The target was a (S)-ureidoglycine aminohydrolase cupin domain-containing protein from Gammaproteobacteria.

Target sequence, possibly a single domain of the protein: MNIEKLIDVNQQNAEKEVYLPDQEKIASGNPEQGIWNVFSSKDEKFNAGIWDSQAGKWQVSYSEDEYCVILEGGSIIHDKDGNTKTVKAGDHFMVPAGFSGDWEVPNYCKKSM

Starting nanobody (VHH), numbered sequentially rather than by an antibody scheme: QVQLQESGGGLVQPGGSLRLSCAASGFTLNRAAVSWVRQAPGEGREWVSRISALEGKTYYADSVKGRFTIARDNVKNTLYLLMDSLKSDDTAVYYCARGDYDHSLKLQYRYWGQGTQVTVSS

Predicted structure:
């Protein structure tokens, strides 16, 4: 396999998909999201790419584990008990499958995942 | 609440054409990624085509590229699949499905129609 088969995980290597959570799941703002799925394994068990979101707060429920690296801006993640985690550029963390709560973007957030 | 209802399937000869419709209710069609997915007898589901939220970018599986056209009518809240140059390999139940990313890169299809049968036989 040649070095040219290596894939940089950046926005230039995928087309942007636009996504909005259902309105009934949005607590505040208009969190229009961009999704750049750069790589998927043949069995689709592993995916890598870029995500961003405009300001807003919406309900989330994870059925898969997600590794996150915050590239720009930040987020506040809320669990169902009212606890929060604040993340900013340079932070990296896992969201394990089964997590649910709210994801809040105060201004803007971009992450690699 | 969210509902998808396909119609327009039927029996058609090889080389023929058919238009499938998917009426959406409970959501605004152009705010979601919506796909056609098909399932041939004894086979798994095969993704066919998708139209993206808002901008309406279209994507096709290699097996249908150049023969099928996905289209969206935002006034009627209806998705279409225009199928030309049909082959026996296109015989399947065709489903309309709404995709959600749910804060991930992977598009997850949580809402499905009941399907419409397309049969291509001579």
């Amino acid at each position: 396999m040649n070095i040219e088969k290596l894939i940089d995980v950046n926005q230039q290597n995928a087309e942007k998909e636009v996504y909005l959570p259902d309105q009934e799941k949005i607590a505040s703002g208009n969190p229009e999201q961009g999704i750049w799925n750069v790589f998927s394994s043949k069995d689709e068990k592993f995916n890598a790419g870029i995500w961003d979101s405009q300001a807003g707060k919406w309900q989330v429920s994870y059925s898969e584990d997600e590794y996150c690296v915050i590239l720009e801006g930040g987020s506040i993640i809320h669990d169902k008990d009212g606890n929060t985690k604040t993340v900013k550029a340079g932070d990296h963390f896992m969201v394990p499958a089964g997590f649910s709560g709210d994801w809040e973007v105060p201004n803007y957030c971009k992450k690699s995942m | 609440q969210v509902q998808l209802q396909e119609s327009g399937g039927g029996l058609v000869q090889p080389g023929g054409s058919l238009r499938l419709s998917c009426a959406a209710s409970g959501f605004t069609l152009n705010r979601a990624a919506v796909s056609w997915v098909r399932q041939a007898p004894g086979e798994g589901r095969e993704w066919v085509s998708r139209i993206s939220a808002l901008e309406g970018k279209t994507y096709y599986a290699d097996s249908v590229k150049g023969r099928f056209t996905i289209a969206r009518d935002n006034v009627k809240n209806t998705l279409y699949l225009l199928m030309d140059s049909l082959k026996s390999d296109d015989t399947a139940v065709y489903y309309c499905a709404r995709g959600d990313y749910d804060h991930s890169l992977k598009l997850q299809y949580r809402y499905w129609g009941q399907g419409t049968q397309v049969t291509v036989s001579s």

All structures and effects on binding described here were computed, and none was tested in the laboratory.

The first mutant, p.Arg98Asp, came out about level in the prediction with the starting nanobody, which remained the reference. Arg98, in the binder's CDR3, had formed a salt bridge with target Asp22, whereas the aspartate found no lasting partner. Binder Arg110 paired with Asp22 instead, which may have offset the charge reversal.

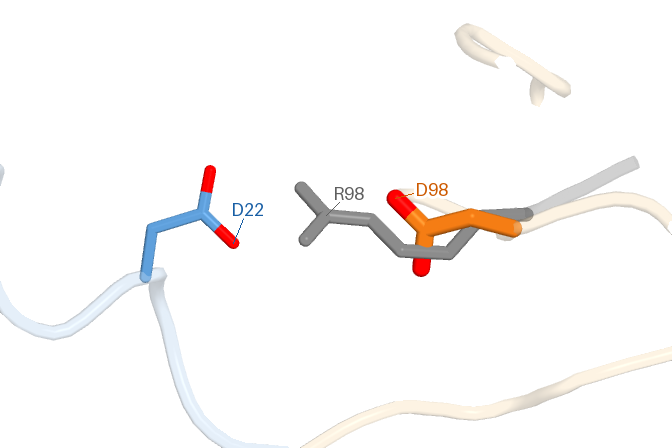
The p.Arg98Asp site beside target Asp22, with the old side chain in gray, the new one in orange and the target residue in blue. Throughout, dashed lines are the polar contacts of just the one model drawn; the description keeps to bonds found in a majority of the models.

The mutant p.Tyr59Asn + p.Arg98His + p.Tyr101Leu was disfavored by the calculation and set aside. In the reference, binder Tyr59 hydrogen-bonded to target Glu17, Arg98 paired with target Asp22, and Tyr101 lay against target Glu17, Tyr19 and Ile35. The mutant could not be placed reliably on the target, so its contacts were unknown and no single mutation could be blamed.

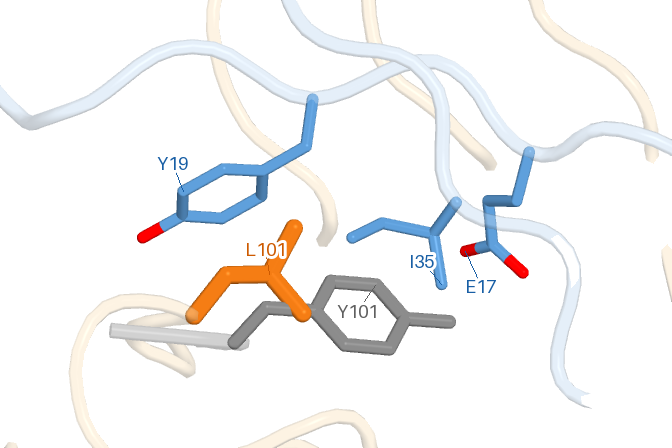
The p.Tyr101Leu site with target Glu17, Tyr19 and Ile35.

With p.His103Asn, computed binding went up, and the mutant became the reference. The CDR3 histidine had rested against target Val60 and Tyr62. Asparagine kept those contacts, reached target Trp58, and hydrogen-bonded to Trp58 and Tyr62. Its compact amide can both donate and accept hydrogen bonds, and probably matched the polar groups of this aromatic patch better than the imidazole ring had.

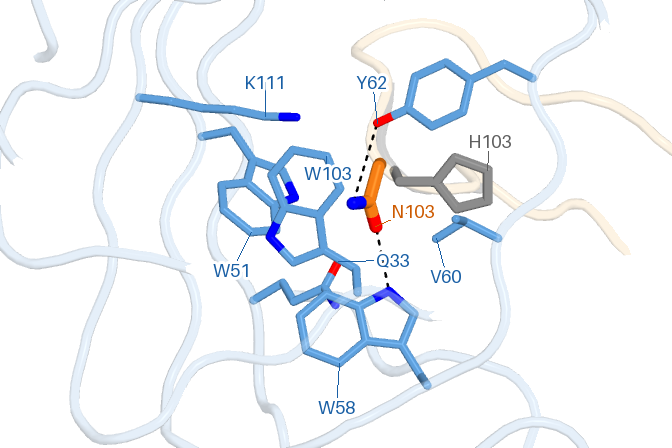
The p.His103Asn site among target residues including Trp58, Val60, Tyr62 and Lys111.

The mutation p.Ser52Thr left computed binding essentially unchanged and was not retained. Either residue at this CDR2 position lay against target Glu17, suggesting room for an extra methyl group but little reward for it. A new hydrogen bond from binder Tyr59 to target Glu15 brought no evident advantage.

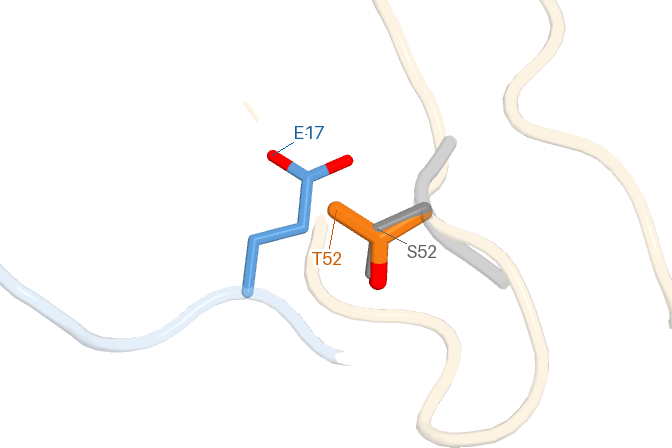
The p.Ser52Thr site next to target Glu17.

The mutant p.Tyr101Phe was superior by the score and became the reference, carrying Asn103 with it. Removing the hydroxyl cost this CDR3 residue a hydrogen bond to target Glu17, but the ring still covered target Glu17, Tyr19 and Ile35. The bond may not have repaid the cost of taking the hydroxyl out of water. Binder Lys106 also gained a hydrogen bond to the backbone of target Glu44.

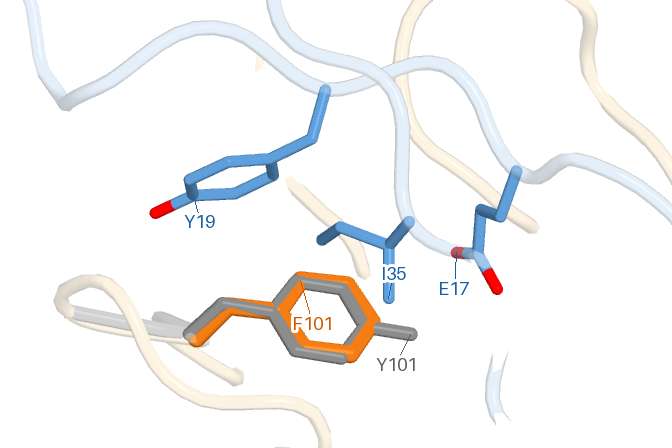
The p.Tyr101Phe site with target Glu17, Tyr19 and Ile35.

Computed binding fell sharply with p.Ser52Asp, and serine was kept. Whereas serine had sat against target Glu17, aspartate only grazed target Glu17, Val18 and Tyr19. Repulsion between the neighboring carboxylates was a likely cause. The disturbance extended to CDR3, where binder Asp100 lost a hydrogen bond to target Tyr19 and Asn103 lost contact with target Val60.

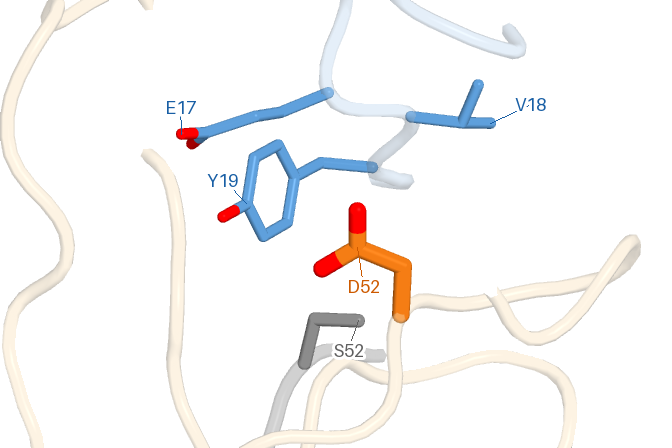
The p.Ser52Asp site with target Glu17, Val18 and Tyr19.

The calculation scarcely distinguished p.Glu55Asp from the reference, which stood. The shorter acid in CDR2 still touched target Val18, so the full reach of glutamate seemed unnecessary. Binder Ser52 gained a hydrogen bond to target Glu17 while Lys106 lost its bond to target Glu44, changes that may have balanced.

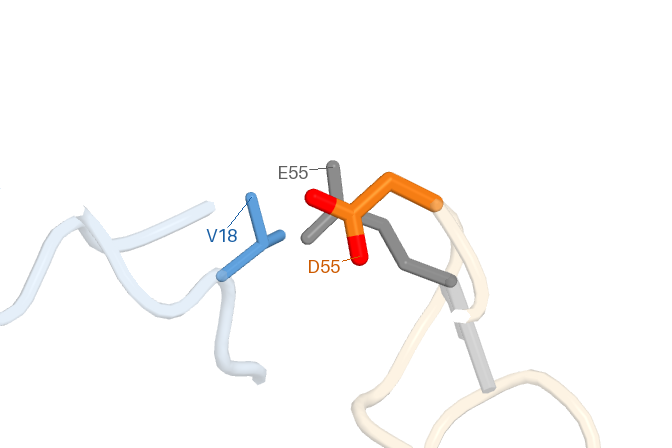
The p.Glu55Asp site beside target Val18.

The mutant p.Asp102Pro + p.Asn103His + p.Leu105Ser came out far behind in the prediction and was discarded. Proline lost the hydrogen bond that Asp102 had made to the backbone of target Ser61, and histidine lacked the bonds of Asn103 to target Trp58 and Tyr62. Leu105 had nestled against target Asn37, Asn47, Ala48, Gly49 and Met113, but the small, polar serine merely brushed target Glu66 and Met113. The whole binder also shifted, and the penalty could not be divided among these CDR3 mutations.

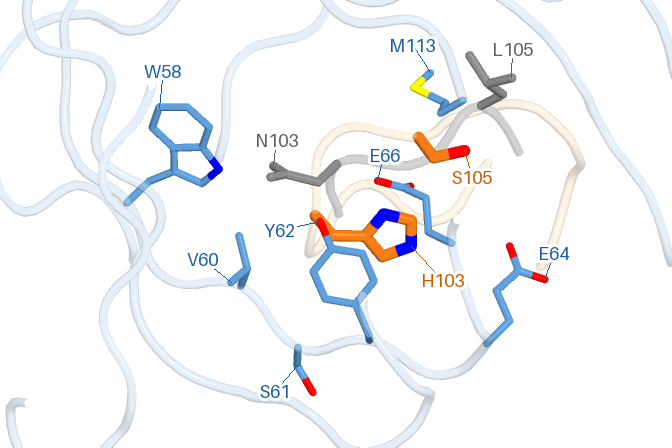
The p.Asn103His and p.Leu105Ser sites with target residues including Trp58, Val60, Tyr62, Glu66 and Met113.

The mutant p.Arg31Ile was inferior by the score and was dropped. In CDR1, isoleucine touched target Gln23 just as arginine had, so the local contacts did not explain the result. A branched hydrocarbon may have suited this polar neighbor less well than a flexible, charged chain. Farther away, binder Lys106 lost its bond to target Glu44.

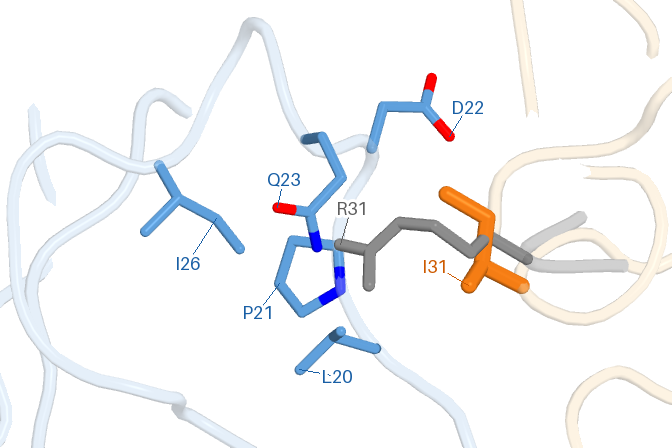
The p.Arg31Ile site with target Leu20, Pro21, Asp22, Gln23 and Ile26.

The calculation strongly disfavored p.Glu55Trp, so glutamate stayed. Tryptophan kept the contact with target Val18 and added target Lys16. In CDR3, however, Asp102 let go of target Ser61, and the backbone of Asn103 lost its hydrogen bond to target Lys111. Accommodating the bulky indole in CDR2 may have unseated the other loop, outweighing the local gain.

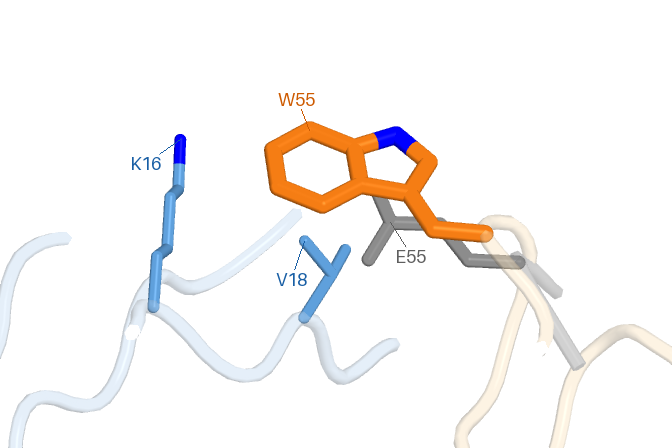
The p.Glu55Trp site with target Lys16 and Val18.

With p.Arg31Lys, computed binding held about steady, and the reference was unchanged. Lysine preserved the contact with target Gln23 and, unlike isoleucine, the long, positively charged character of arginine. The bond from binder Lys106 to target Glu44 disappeared here too, making its loss alone an unlikely explanation for the isoleucine result.

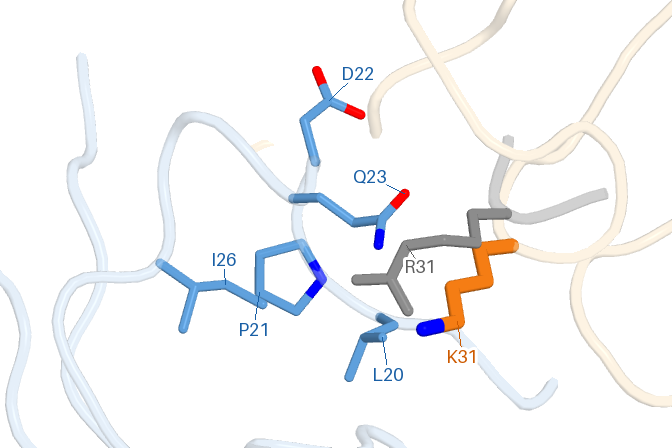
The p.Arg31Lys site with target Leu20, Pro21, Asp22, Gln23 and Ile26.

Computed binding went down with p.Asn103Glu, which was not kept. Glutamate still lay against target Val60 and Tyr62 and found a hydrogen bond to the backbone of target Ser61, but the bonds to target Trp58, Tyr62 and Lys111 were gone. Being longer, charged and unable to donate a hydrogen bond, its side chain was apparently a poor substitute for the amide.

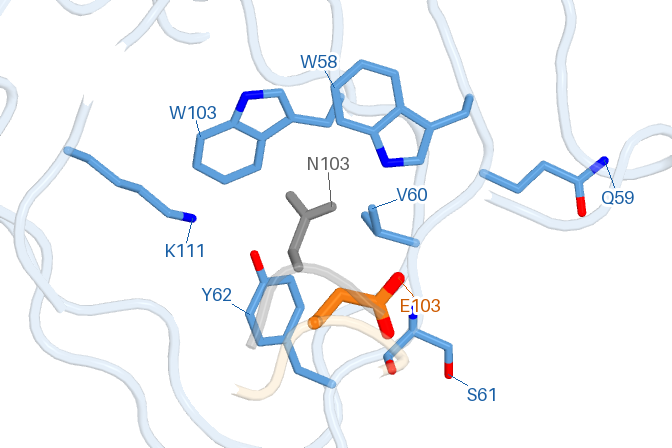
The p.Asn103Glu site among target residues including Trp58, Val60, Ser61, Tyr62 and Lys111.

The mutant p.Arg31Thr + p.Arg98Asn + p.Leu105Ser was greatly inferior by the score and was rejected. Thr31 gave up target Gln23 and only skimmed target Asp22, while Asn98 replaced neither of the arginine's salt bridges, to target Asp22 and Glu24. Ser105 hydrogen-bonded to target Asn37 but left the rest of the leucine's patch uncovered. Both mutants containing Ser105 had thus fared very poorly, hinting at a need for nonpolar bulk, although neither isolated that mutation.

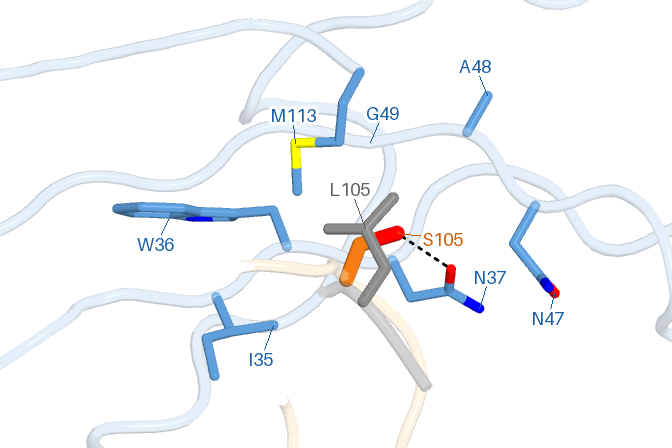
The p.Leu105Ser site with target residues including Asn37, Asn47, Ala48, Gly49 and Met113.

For p.Asn103Val + p.Leu105Ile + p.Arg110Ser, computed binding dropped steeply, and the reference stood. Valine touched target Val60 and Tyr62 but had no polar side-chain group to bond with target Trp58 and Tyr62. Isoleucine covered the leucine's patch and added target Ile35, while Ser110 removed a positive charge near target Lys25 and made no persistent contact. The loss of Asn103 was therefore a plausible cause, though the other mutations could have contributed.

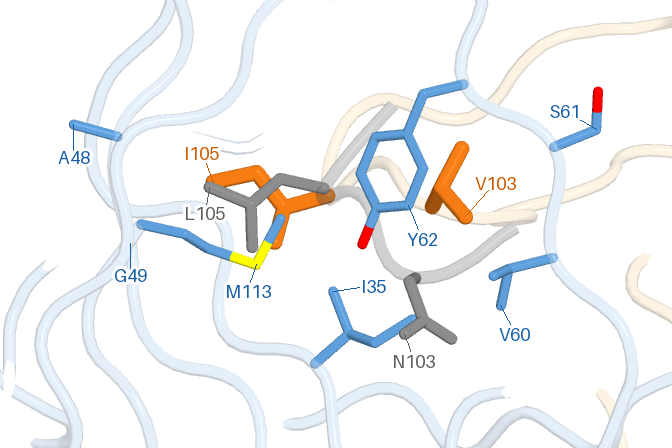
The p.Asn103Val and p.Leu105Ile sites with target residues including Ile35, Ala48, Val60, Tyr62 and Met113.

The mutant p.Ser52Lys + p.Leu54Phe + p.Lys106His came out behind in the prediction and was not carried forward. Lys52 formed a salt bridge with target Glu15 and bonded to the backbone of target Lys16. Position 54 traded target Leu20 for Val18, and position 106 traded a hydrogen bond to target Glu44 for one to Asn47. Meanwhile, binder Asp100 lost its salt bridge with target Lys25, and Asp102 its bond to target Ser61. Such losses may have outweighed the new polar contacts.

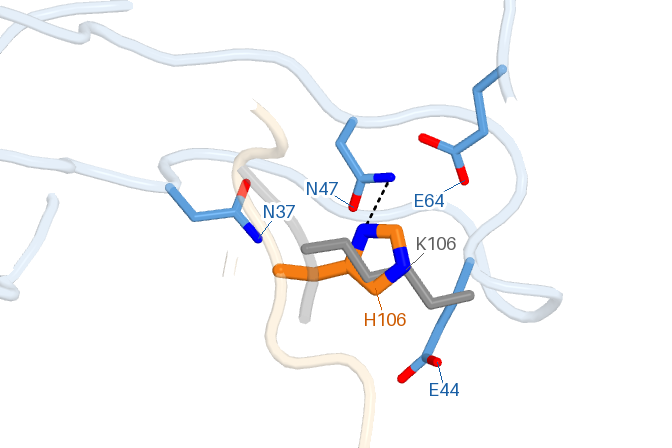
The p.Lys106His site with target Asn37, Glu44, Asn47 and Glu64.

The calculation favored p.Ser52Thr + p.Ser104Gly + p.Tyr111His, and this mutant became the reference. Thr52 lay against target Glu17 as serine had. Gly104, like its predecessor, only grazed target Ile35, Trp51, Glu66 and Met113, and binder position 111 had no stable contact before or after. Binder Asn103 gained contact with target Trp51 and lost it with Val60, so glycine may have let the loop settle differently. Thr52 alone had earlier been neutral, but the contacts did not establish which mutation helped.

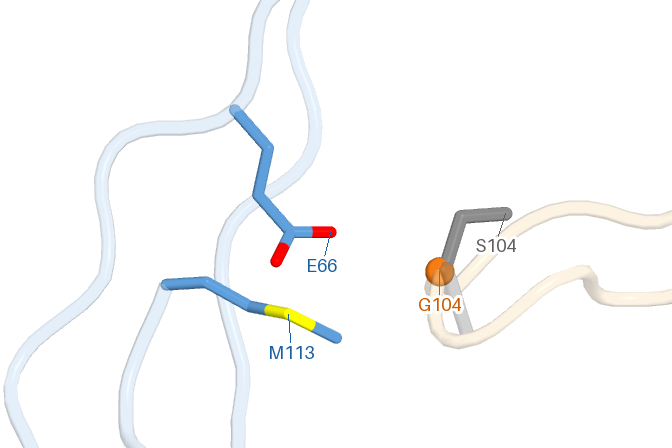
The p.Ser104Gly site with target Glu66 and Met113.

On this background, p.Arg31Lys was about equal to the reference by the score, and arginine was retained. Either side chain touched target Gln23. Binder Asn103 exchanged target Trp51 for Val60 again with no evident penalty, which suggested that the Trp51 contact alone did not account for the preceding gain.

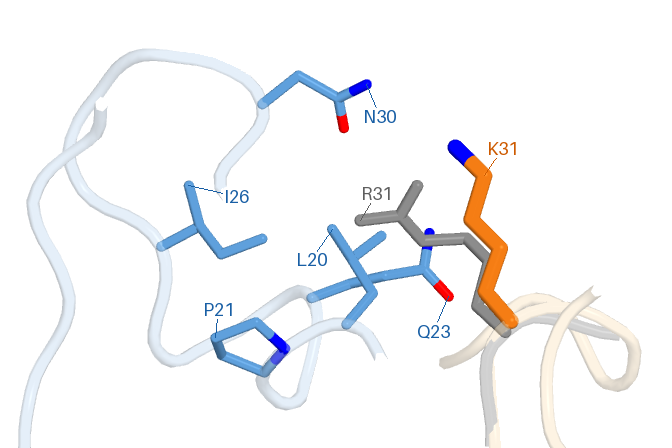
The p.Arg31Lys site with target Leu20, Pro21, Gln23, Ile26 and Asn30.

The best design overall was therefore p.Ser52Thr + p.Tyr101Phe + p.His103Asn + p.Ser104Gly + p.Tyr111His. It came out far ahead of the starting nanobody in the prediction, and its interface was modeled with moderate confidence.

Final sequence: QVQLQESGGGLVQPGGSLRLSCAASGFTLNRAAVSWVRQAPGEGREWVSRITALEGKTYYADSVKGRFTIARDNVKNTLYLLMDSLKSDDTAVYYCARGDFDNGLKLQYRHWGQGTQVTVSS

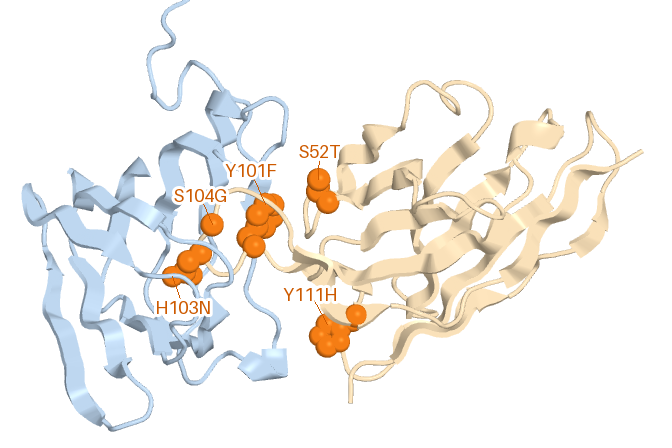
The final complex, with the target in pale blue, the binder in pale orange and the side chains that differ from the start as orange spheres.

Taken together, the predictions favored an interface carried largely by CDR3. The clearest preferences were for phenylalanine at binder position 101, against target Glu17, Tyr19 and Ile35, and for a short, neutral amide at 103, bonding to target Trp58 and Tyr62. Leucine at 105, covering the patch around target Ala48, Gly49 and Met113, and glycine at 104 were supported only by combined mutations. Complementary charges surrounded this core: binder Arg98 met target Asp22 and Glu24, binder Asp100 and Asp102 met target Lys25, and binder Arg50 and Lys57 met target Glu17 and Glu15, respectively. Arg98, however, had been replaceable in the starting design.

In the binder's other loops, the calculation accepted serine or threonine at 52, either acid at 55, and a long basic residue at 31. It disfavored aspartate at 52, tryptophan at 55, isoleucine at 31 and every mutant that gave up Asn103. New contacts in CDR2 brought no predicted benefit when they came with the loss of the CDR3 hold on target Ser61.